The target is a type II toxin-antitoxin system mRNA interferase toxin of the RelE/StbE family, from Leptolyngbyaceae.

Target sequence: MAYRVEFKTEALAEIERLSPTNQERVLRKIRWLGDHFEQLTPQALTGNLSGLFKLRIGDYRSLYSFNDETELITIHRIGHRSGIYL

Starting minibinder sequence: SLEAVVRNVEEARRVASEDPAMGRNFDEFVARLIEGAGLRGEELERRFEEQRRPYLPRVLEGRDTMTLREAEIYLKIHQNILAAVREVIRMQ

Predicted complex (target, then binder):
Amino acid sequence: MAYRVEFKTEALAEIERLSPTNQERVLRKIRWLGDHFEQLTPQALTGNLSGLFKLRIGDYRSLYSFNDETELITIHRIGHRSGIYL
Amino acid sequence: SLEAVVRNVEEARRVASEDPAMGRNFDEFVARLIEGAGLRGEELERRFEEQRRPYLPRVLEGRDTMTLREAEIYLKIHQNILAAVREVIRMQ
């Protein structure tokens, strides 16, 4: 069964600043993440970002968390790879 | 062109009607944008940003997340209205 996806308001604001083309790419990849999550190995982050995982979307990254019991992915951040890790 | 402005506004309205909360809040959002109709250039874009900000909290009604479908609808509204605003500016 596909995992549900929700966005924190910060992530929505970050997506808004992207071009329409890149917004569509980001949303398409995030939908793909939800649809395939059971077959994926999440790529964990460390340090200040412990508890979060990364999704690569071309030059962009999404930082997310998930809950297997509720089958929910929460998108926390979206940004360019050069700056998203703080 | 004027046709592009109309297409974008009409698409935004159609998309907003797909979600009850977004549909309810869309008319006020547009009404507040229209209050700035005489603005030019960056002032008009700044007006769009000023009116967009309160729209999301009203739609969320206290939630701090949006579902994927809600996000798709919201971003499409944003894209179309911003495109319409920019087309008006280009025509000035």
């Amino acid at each position: 069964m596909a995992y549900r996806v929700e966005f924190k308001t910060e992530a929505l604001a970050e997506i808004e600043r992207l071009s329409p083309t890149n917004q569509e790419r980001v949303l398409r990849k995030i939908r793909w993440l939800g649809d395939h999550f059971e077959q994926l190995t999440p790529q964990a982050l460390t340090g200040n970002l412990s508890g979060l995982f990364k999704l690569r979307i071309g030059d962009y990254r999404s930082l997310y968390s998930f809950n297997d019991e509720t089958e929910l992915i929460t998108i926390h951040r979206i940004g360019h790879r050069s700056g998203i890790y703080l | 062109s004027l046709e592009a402005v109309v297409r974008n506004v009409e698409e935004a309205r159609r998309v907003a009607s797909e979600d009850p909360a977004m549909g309810r809040n869309f008319d006020e959002f547009v009404a507040r944008l229209i209050e700035g109709a005489g603005l030019r250039g960056e002032e008009l874009e700044r007006r769009f940003e000023e009116q967009r900000r309160p729209y999301l909290p009203r739609v969320l009604e206290g939630r701090d997340t949006m579902t994927l479908r809600e996000a798709e609808i919201y971003l499409k509204i944003h894209q179309n209205i911003l495109a319409a605003v920019r087309e008006v500016i280009r025509m000035q």

All structures and outcomes described here are computational predictions, assessed at the binding interface, rather than measurements.

The first candidate carries the binder substitution T67D, and the modelled interface is essentially unchanged. Position 67 lies in the binder's strand, where threonine and aspartate alike only graze target V5, E6 and F7. So little contact probably explains why a negative charge is tolerated near the acidic E6. The starting design is kept.

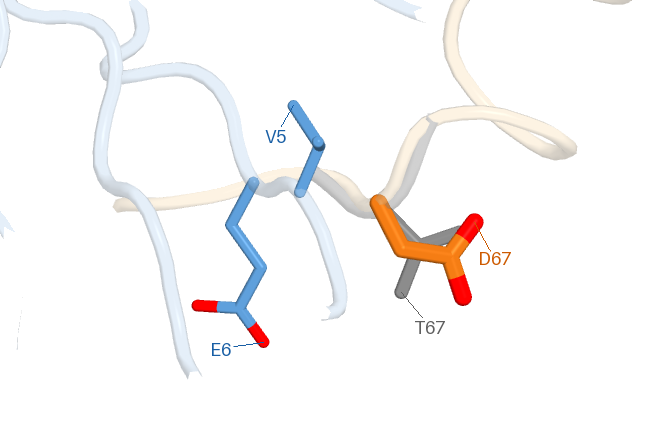
T67D beside target V5 and E6, with the old side chain in gray, the new one in orange and target residues in blue. Only one of the repeated predictions is pictured each time, with dashes for its possible hydrogen bonds; the text follows the consensus of the predictions, so the two can differ.

L56Q, in binder helix 3, is predicted to diminish binding. The leucine rests against target L12, whereas the glutamine gives up that contact and hydrogen-bonds to target E16. Elsewhere, binder R52 stops packing against E16, and binder D64 loses its salt bridge to target K8. The new polar bond apparently does not make up for these losses, and L56 stays.

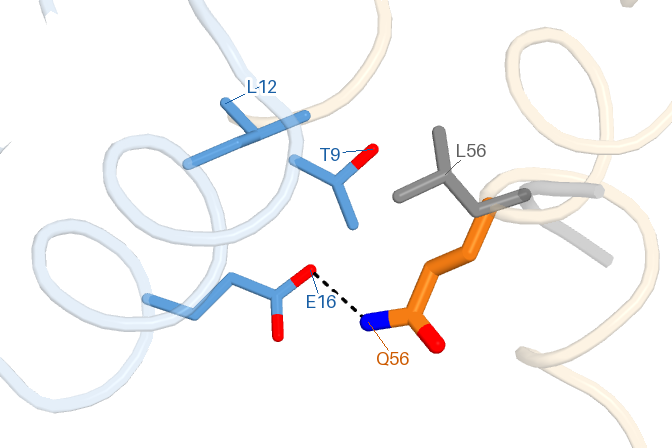
L56Q with target T9, L12 and E16.

With M66F, in the binder's strand, the modelled interface deteriorates. Both residues make a backbone hydrogen bond with target F7 and lie against target L12, so the contacts do not explain the result. A rigid, bulky ring may fit this space less easily than a flexible methionine. The substitution is dropped.

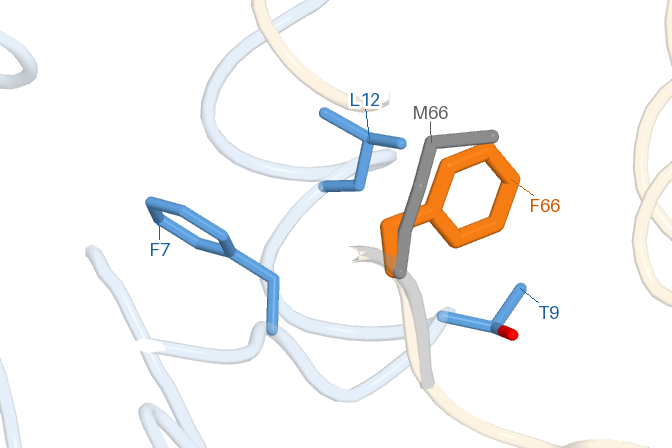
M66F with target F7, T9 and L12.

R47Y, in binder helix 3, leaves predicted binding about the same. Neither the arginine nor the tyrosine is in sustained contact with the target, which is probably why trading a charge for an aromatic ring matters little. R47 is retained.

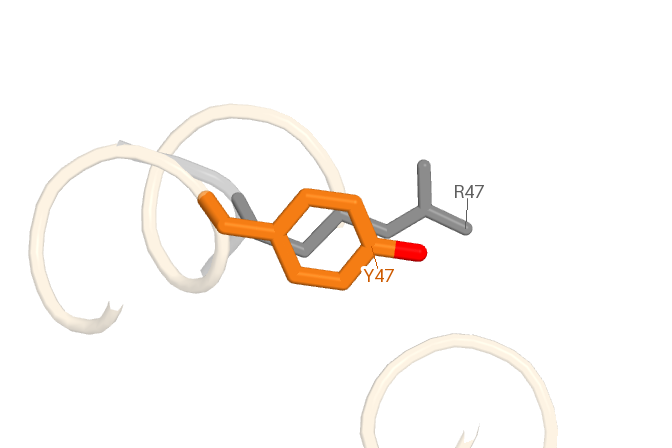
R47Y, with no target residue close enough to be drawn.

The candidate with E72Q, in binder helix 4, is on a par with the starting design. A salt bridge to target R31 becomes a neutral hydrogen bond to the same residue, and binder L56 gains contact with target T9. This suggests that a polar partner can serve R31 without carrying a full negative charge. With no advantage predicted, E72 stays.

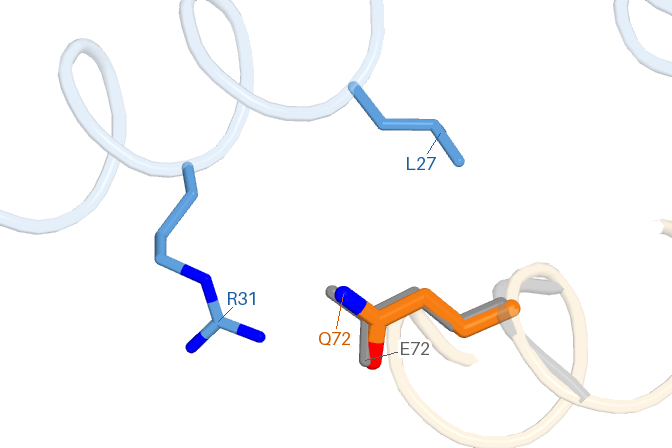
E72Q with target L27 and R31.

H78N, also in helix 4, neither improves nor weakens the modelled interface appreciably. The histidine leans on target E16, while the smaller asparagine donates a hydrogen bond to it. The two ways of meeting the glutamate seem roughly equivalent, and the starting design remains the best design so far.

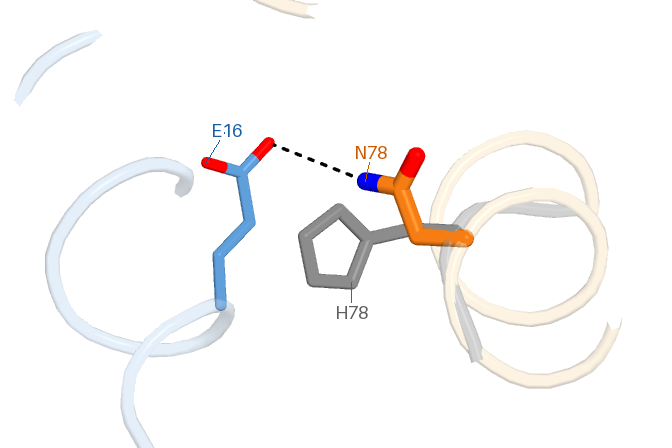
H78N beside target E16.

Back in the binder's strand, M66V has little effect on predicted binding. The backbone hydrogen bond with target F7 persists, and side-chain packing shifts from target L12 to F7. Valine is short and branched, a shape well suited to strands. Taken with M66F, this suggests that the position accepts a smaller hydrophobic residue more readily than a large aromatic one. M66 is kept.

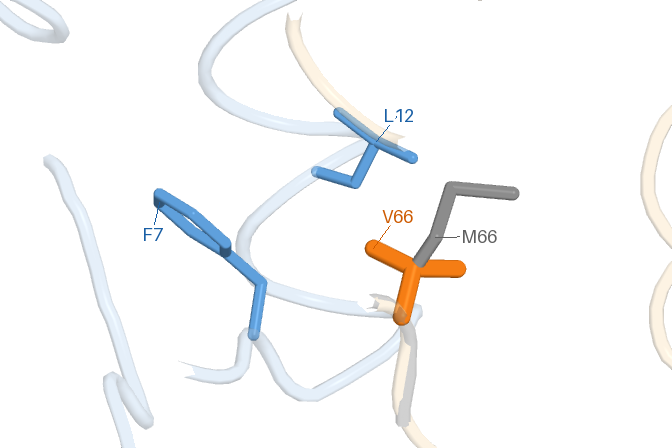
M66V with target F7 and L12.

When L75K is introduced into binder helix 4, the modelled interface deteriorates. The leucine sits against target I15, E16 and L27, bridging helical parts of the target. The lysine still meets L27 but otherwise turns to target Q23 and E24. Binder R52 also loses its packing against E16, binder Y74 its hydrogen bond to E16, and binder Q79 its contact with target P20. A charged group is probably ill suited to the nonpolar patch at I15 and L27, and accommodating it may disturb the neighbours. The leucine is retained.

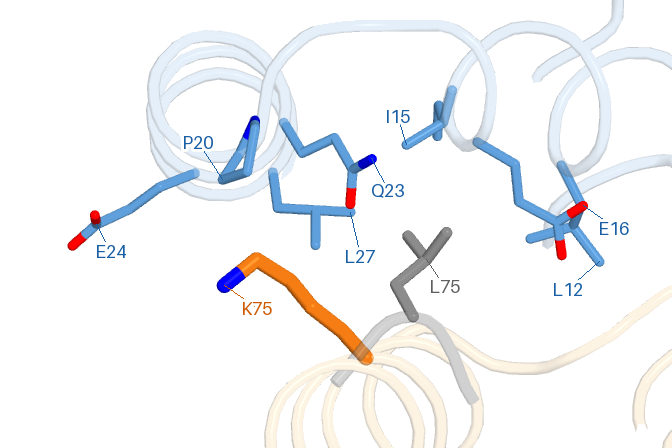
L75K with target L12, I15, E16, P20, Q23, E24 and L27.

R52F, in binder helix 3, is predicted to boost binding. The arginine lies along target E16 and forms a salt bridge with it, whereas the phenylalanine only brushes that residue. Binder L56 gains contact with target T9, and binder E49 comes near the like-charged E16. These contacts do not readily explain the gain, since the charge changes look unfavorable and the T9 contact also appears with E72Q. One possibility is that the ring helps helix 3 settle differently. R52F is carried forward as the best design so far.

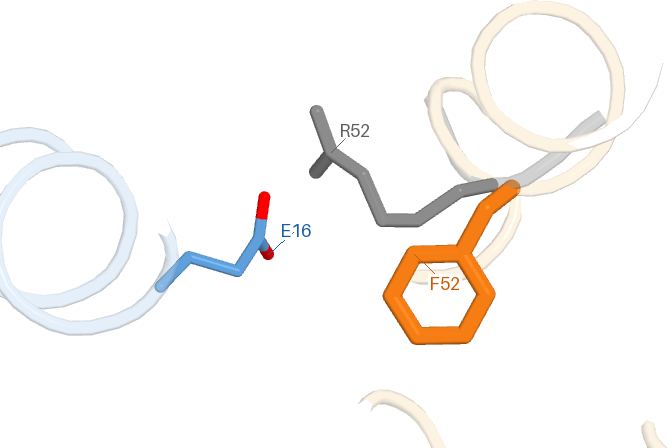
R52F beside target E16.

Adding P54V, in the same helix, improves the modelled interface further. Neither proline nor valine engages the target steadily, but binder F52 now packs against target E16. Proline lacks the backbone amide hydrogen used in helical hydrogen bonding, so its removal may make helix 3 more regular and seat F52 more closely. The best design so far becomes R52F+P54V.

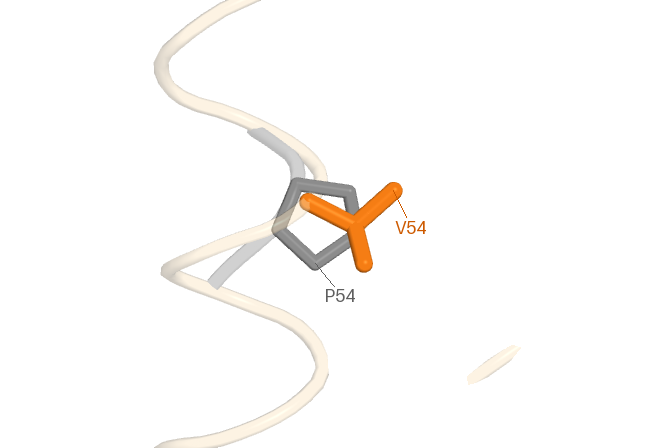
P54V, with no target residue near enough to show.

On this background, V15T in binder helix 1 makes no appreciable difference to predicted binding. Threonine keeps the branched shape of valine while adding a hydroxyl, and neither residue has a lasting contact with the target. Such a modest change outside the interface plausibly goes unfelt there, and it is not adopted.

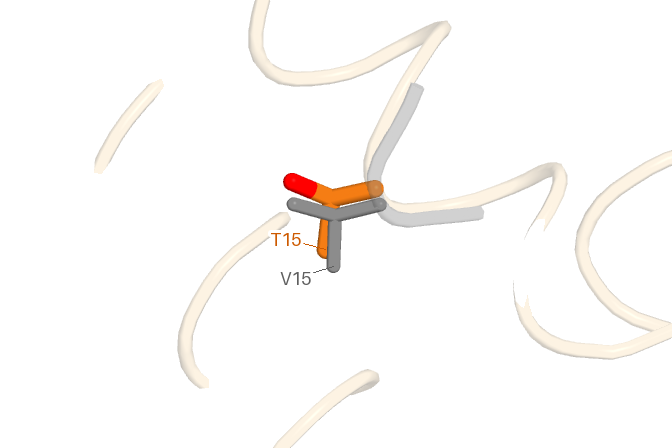
V15T, with no target residue within drawing distance.

With F52Y in helix 3, the modelled interface holds level. Tyrosine rests on target E16 as phenylalanine does, although binder Y74 loses its hydrogen bond to that glutamate. The shared ring seems to be the useful feature, with no net benefit from the hydroxyl. F52 stays.

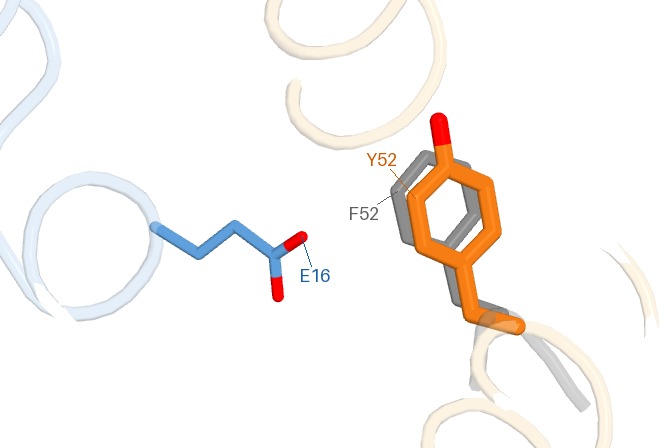
F52Y beside target E16.

The strand substitution T67D, now made in R52F+P54V, again leaves predicted binding much as it is. Both side chains still only skim target V5, E6 and F7. The changes in helix 3 do not appear to give this position a larger role, and T67 is kept.

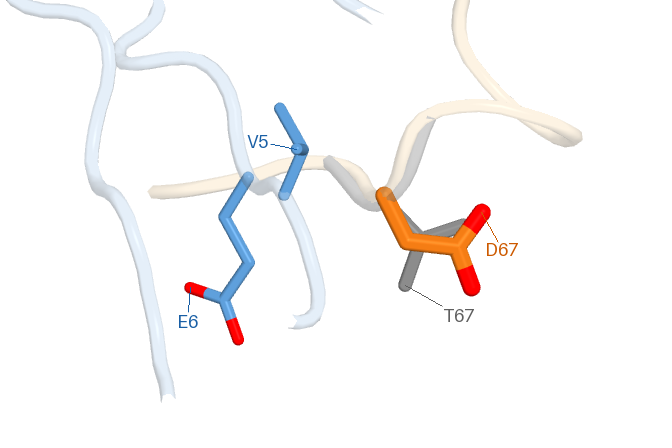
T67D with target V5 and E6.

V54E, in helix 3, yields a candidate comparable to the best design so far. Like valine, the glutamate makes no persistent contact with the target. That such different side chains fare alike supports the inference that the earlier gain comes from removing proline, more than from any property peculiar to valine. V54 is retained.

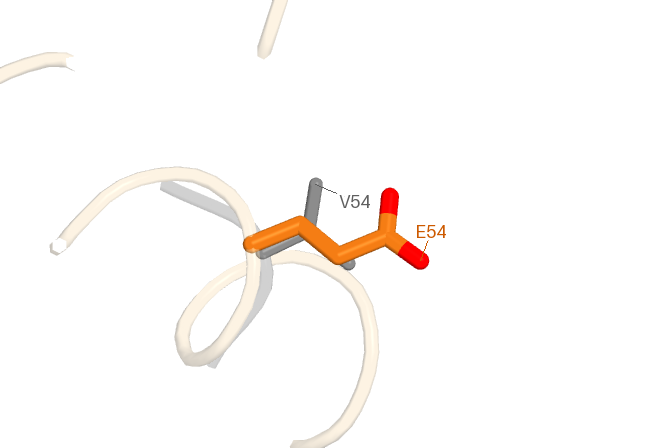
V54E, with no target residue close enough to appear.

Y74R, in binder helix 4, produces no clear change in predicted binding. The tyrosine packs against target E16 and hydrogen-bonds to it. The arginine forms a salt bridge with E16, lies against target L12 and hydrogen-bonds to target T9. In addition, binder D64 gains a backbone hydrogen bond with T9 and binder A71 reaches L12, while binder L56 loses its contact with T9. The wider network may be offset by that loss or by the cost of confining a flexible, charged side chain. Y74 stays.

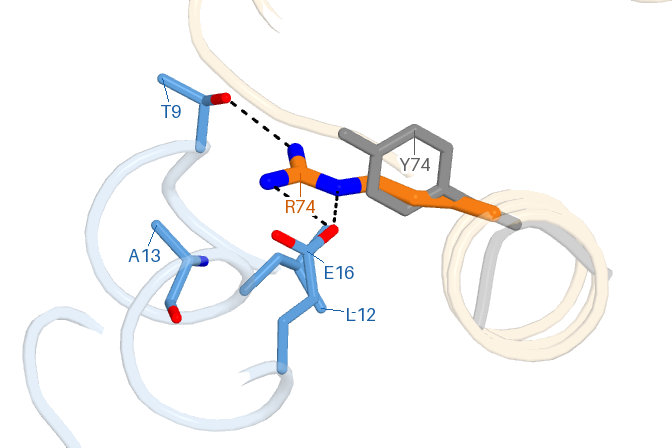
Y74R with target T9, L12, A13 and E16.

After E49D, in helix 3, the modelled interface is about as good as before. The shorter aspartate no longer holds a negative charge close to target E16, and binder D64 gains a backbone hydrogen bond with target T9. Both changes look helpful, so the flat outcome suggests that the repulsion is mild to begin with. The substitution is not taken up.

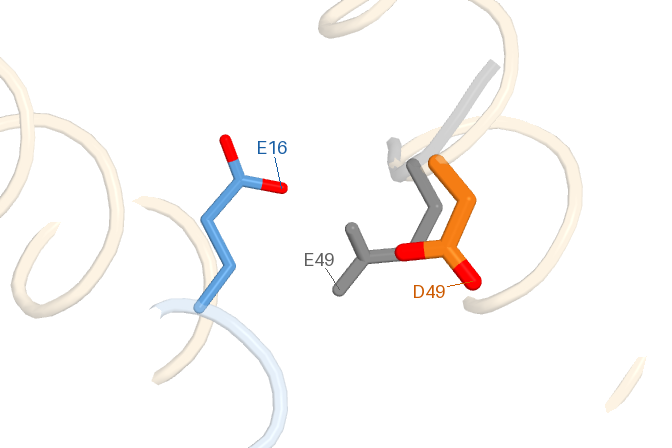
E49D with target E16.

R53E reverses a charge in helix 3, and predicted binding stays about the same. The arginine forms a salt bridge with target E16, whereas the glutamate has no stable contact with the target. The bridge seems dispensable, perhaps because binder F52, Y74, L75 and H78 also engage E16. R53 is kept.

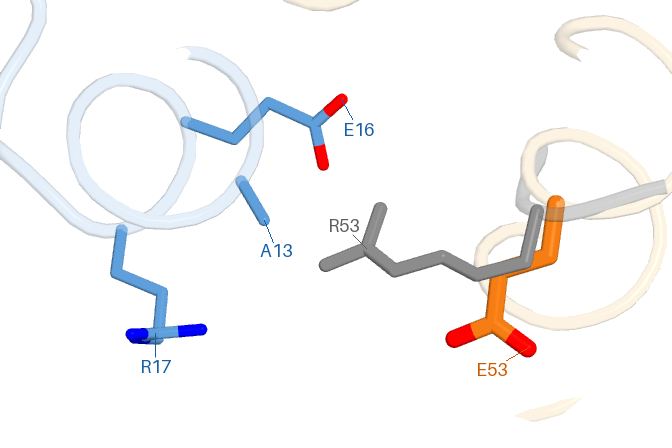
R53E with target A13, E16 and R17.

The best design overall is R52F+P54V. Its modelled interface improves greatly on that of the starting design and is predicted with confidence.

Final sequence: SLEAVVRNVEEARRVASEDPAMGRNFDEFVARLIEGAGLRGEELERRFEEQFRVYLPRVLEGRDTMTLREAEIYLKIHQNILAAVREVIRMQ

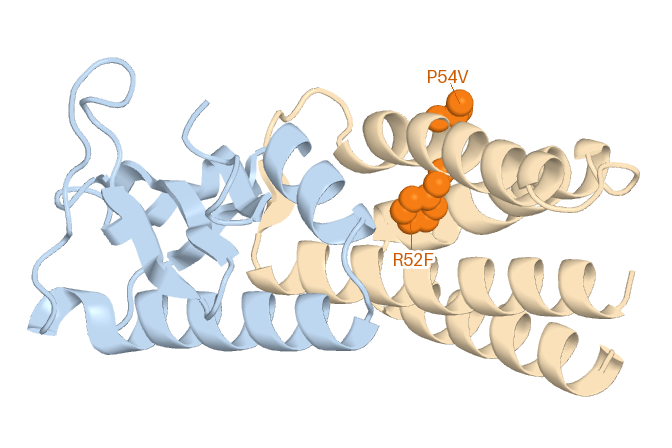
The whole final complex, with the target in pale blue, the binder in pale orange and the side chains of R52F+P54V as orange spheres.

For this target, the predictions favor a binder that pairs with the strand spanning target V5 to K8 and covers the neighbouring helices. Binder M66 and L68 make backbone hydrogen bonds with target F7 and V5, respectively, while binder T65 lies along that strand and hydrogen-bonds to target E6. Nonpolar side chains supply much of the packing: binder L68 and A71 on target F7, binder M66 on target L12, binder L56 on target T9, and binder L75 on target I15 and L27. Leucine is preferred over glutamine at 56 and over lysine at 75, and position 66 takes methionine or valine better than phenylalanine.

Around target E16, the predictions favor an aromatic residue at binder position 52, either phenylalanine or tyrosine, on a helix without proline at 54. Polar contacts allow more latitude. Binder position 74 can meet E16 with tyrosine or arginine and position 78 with histidine or asparagine, while position 72 can meet target R31 with glutamate or glutamine. The links from binder D64 to target K8 and from binder Q79 to target Q23 are present but are not tested directly. Adding a salt bridge to E16 or easing a nearby repulsion brings no predicted gain. The features to avoid are polar or charged replacements for the binder leucines at 56 and 75, a bulky ring at 66, and proline at 54.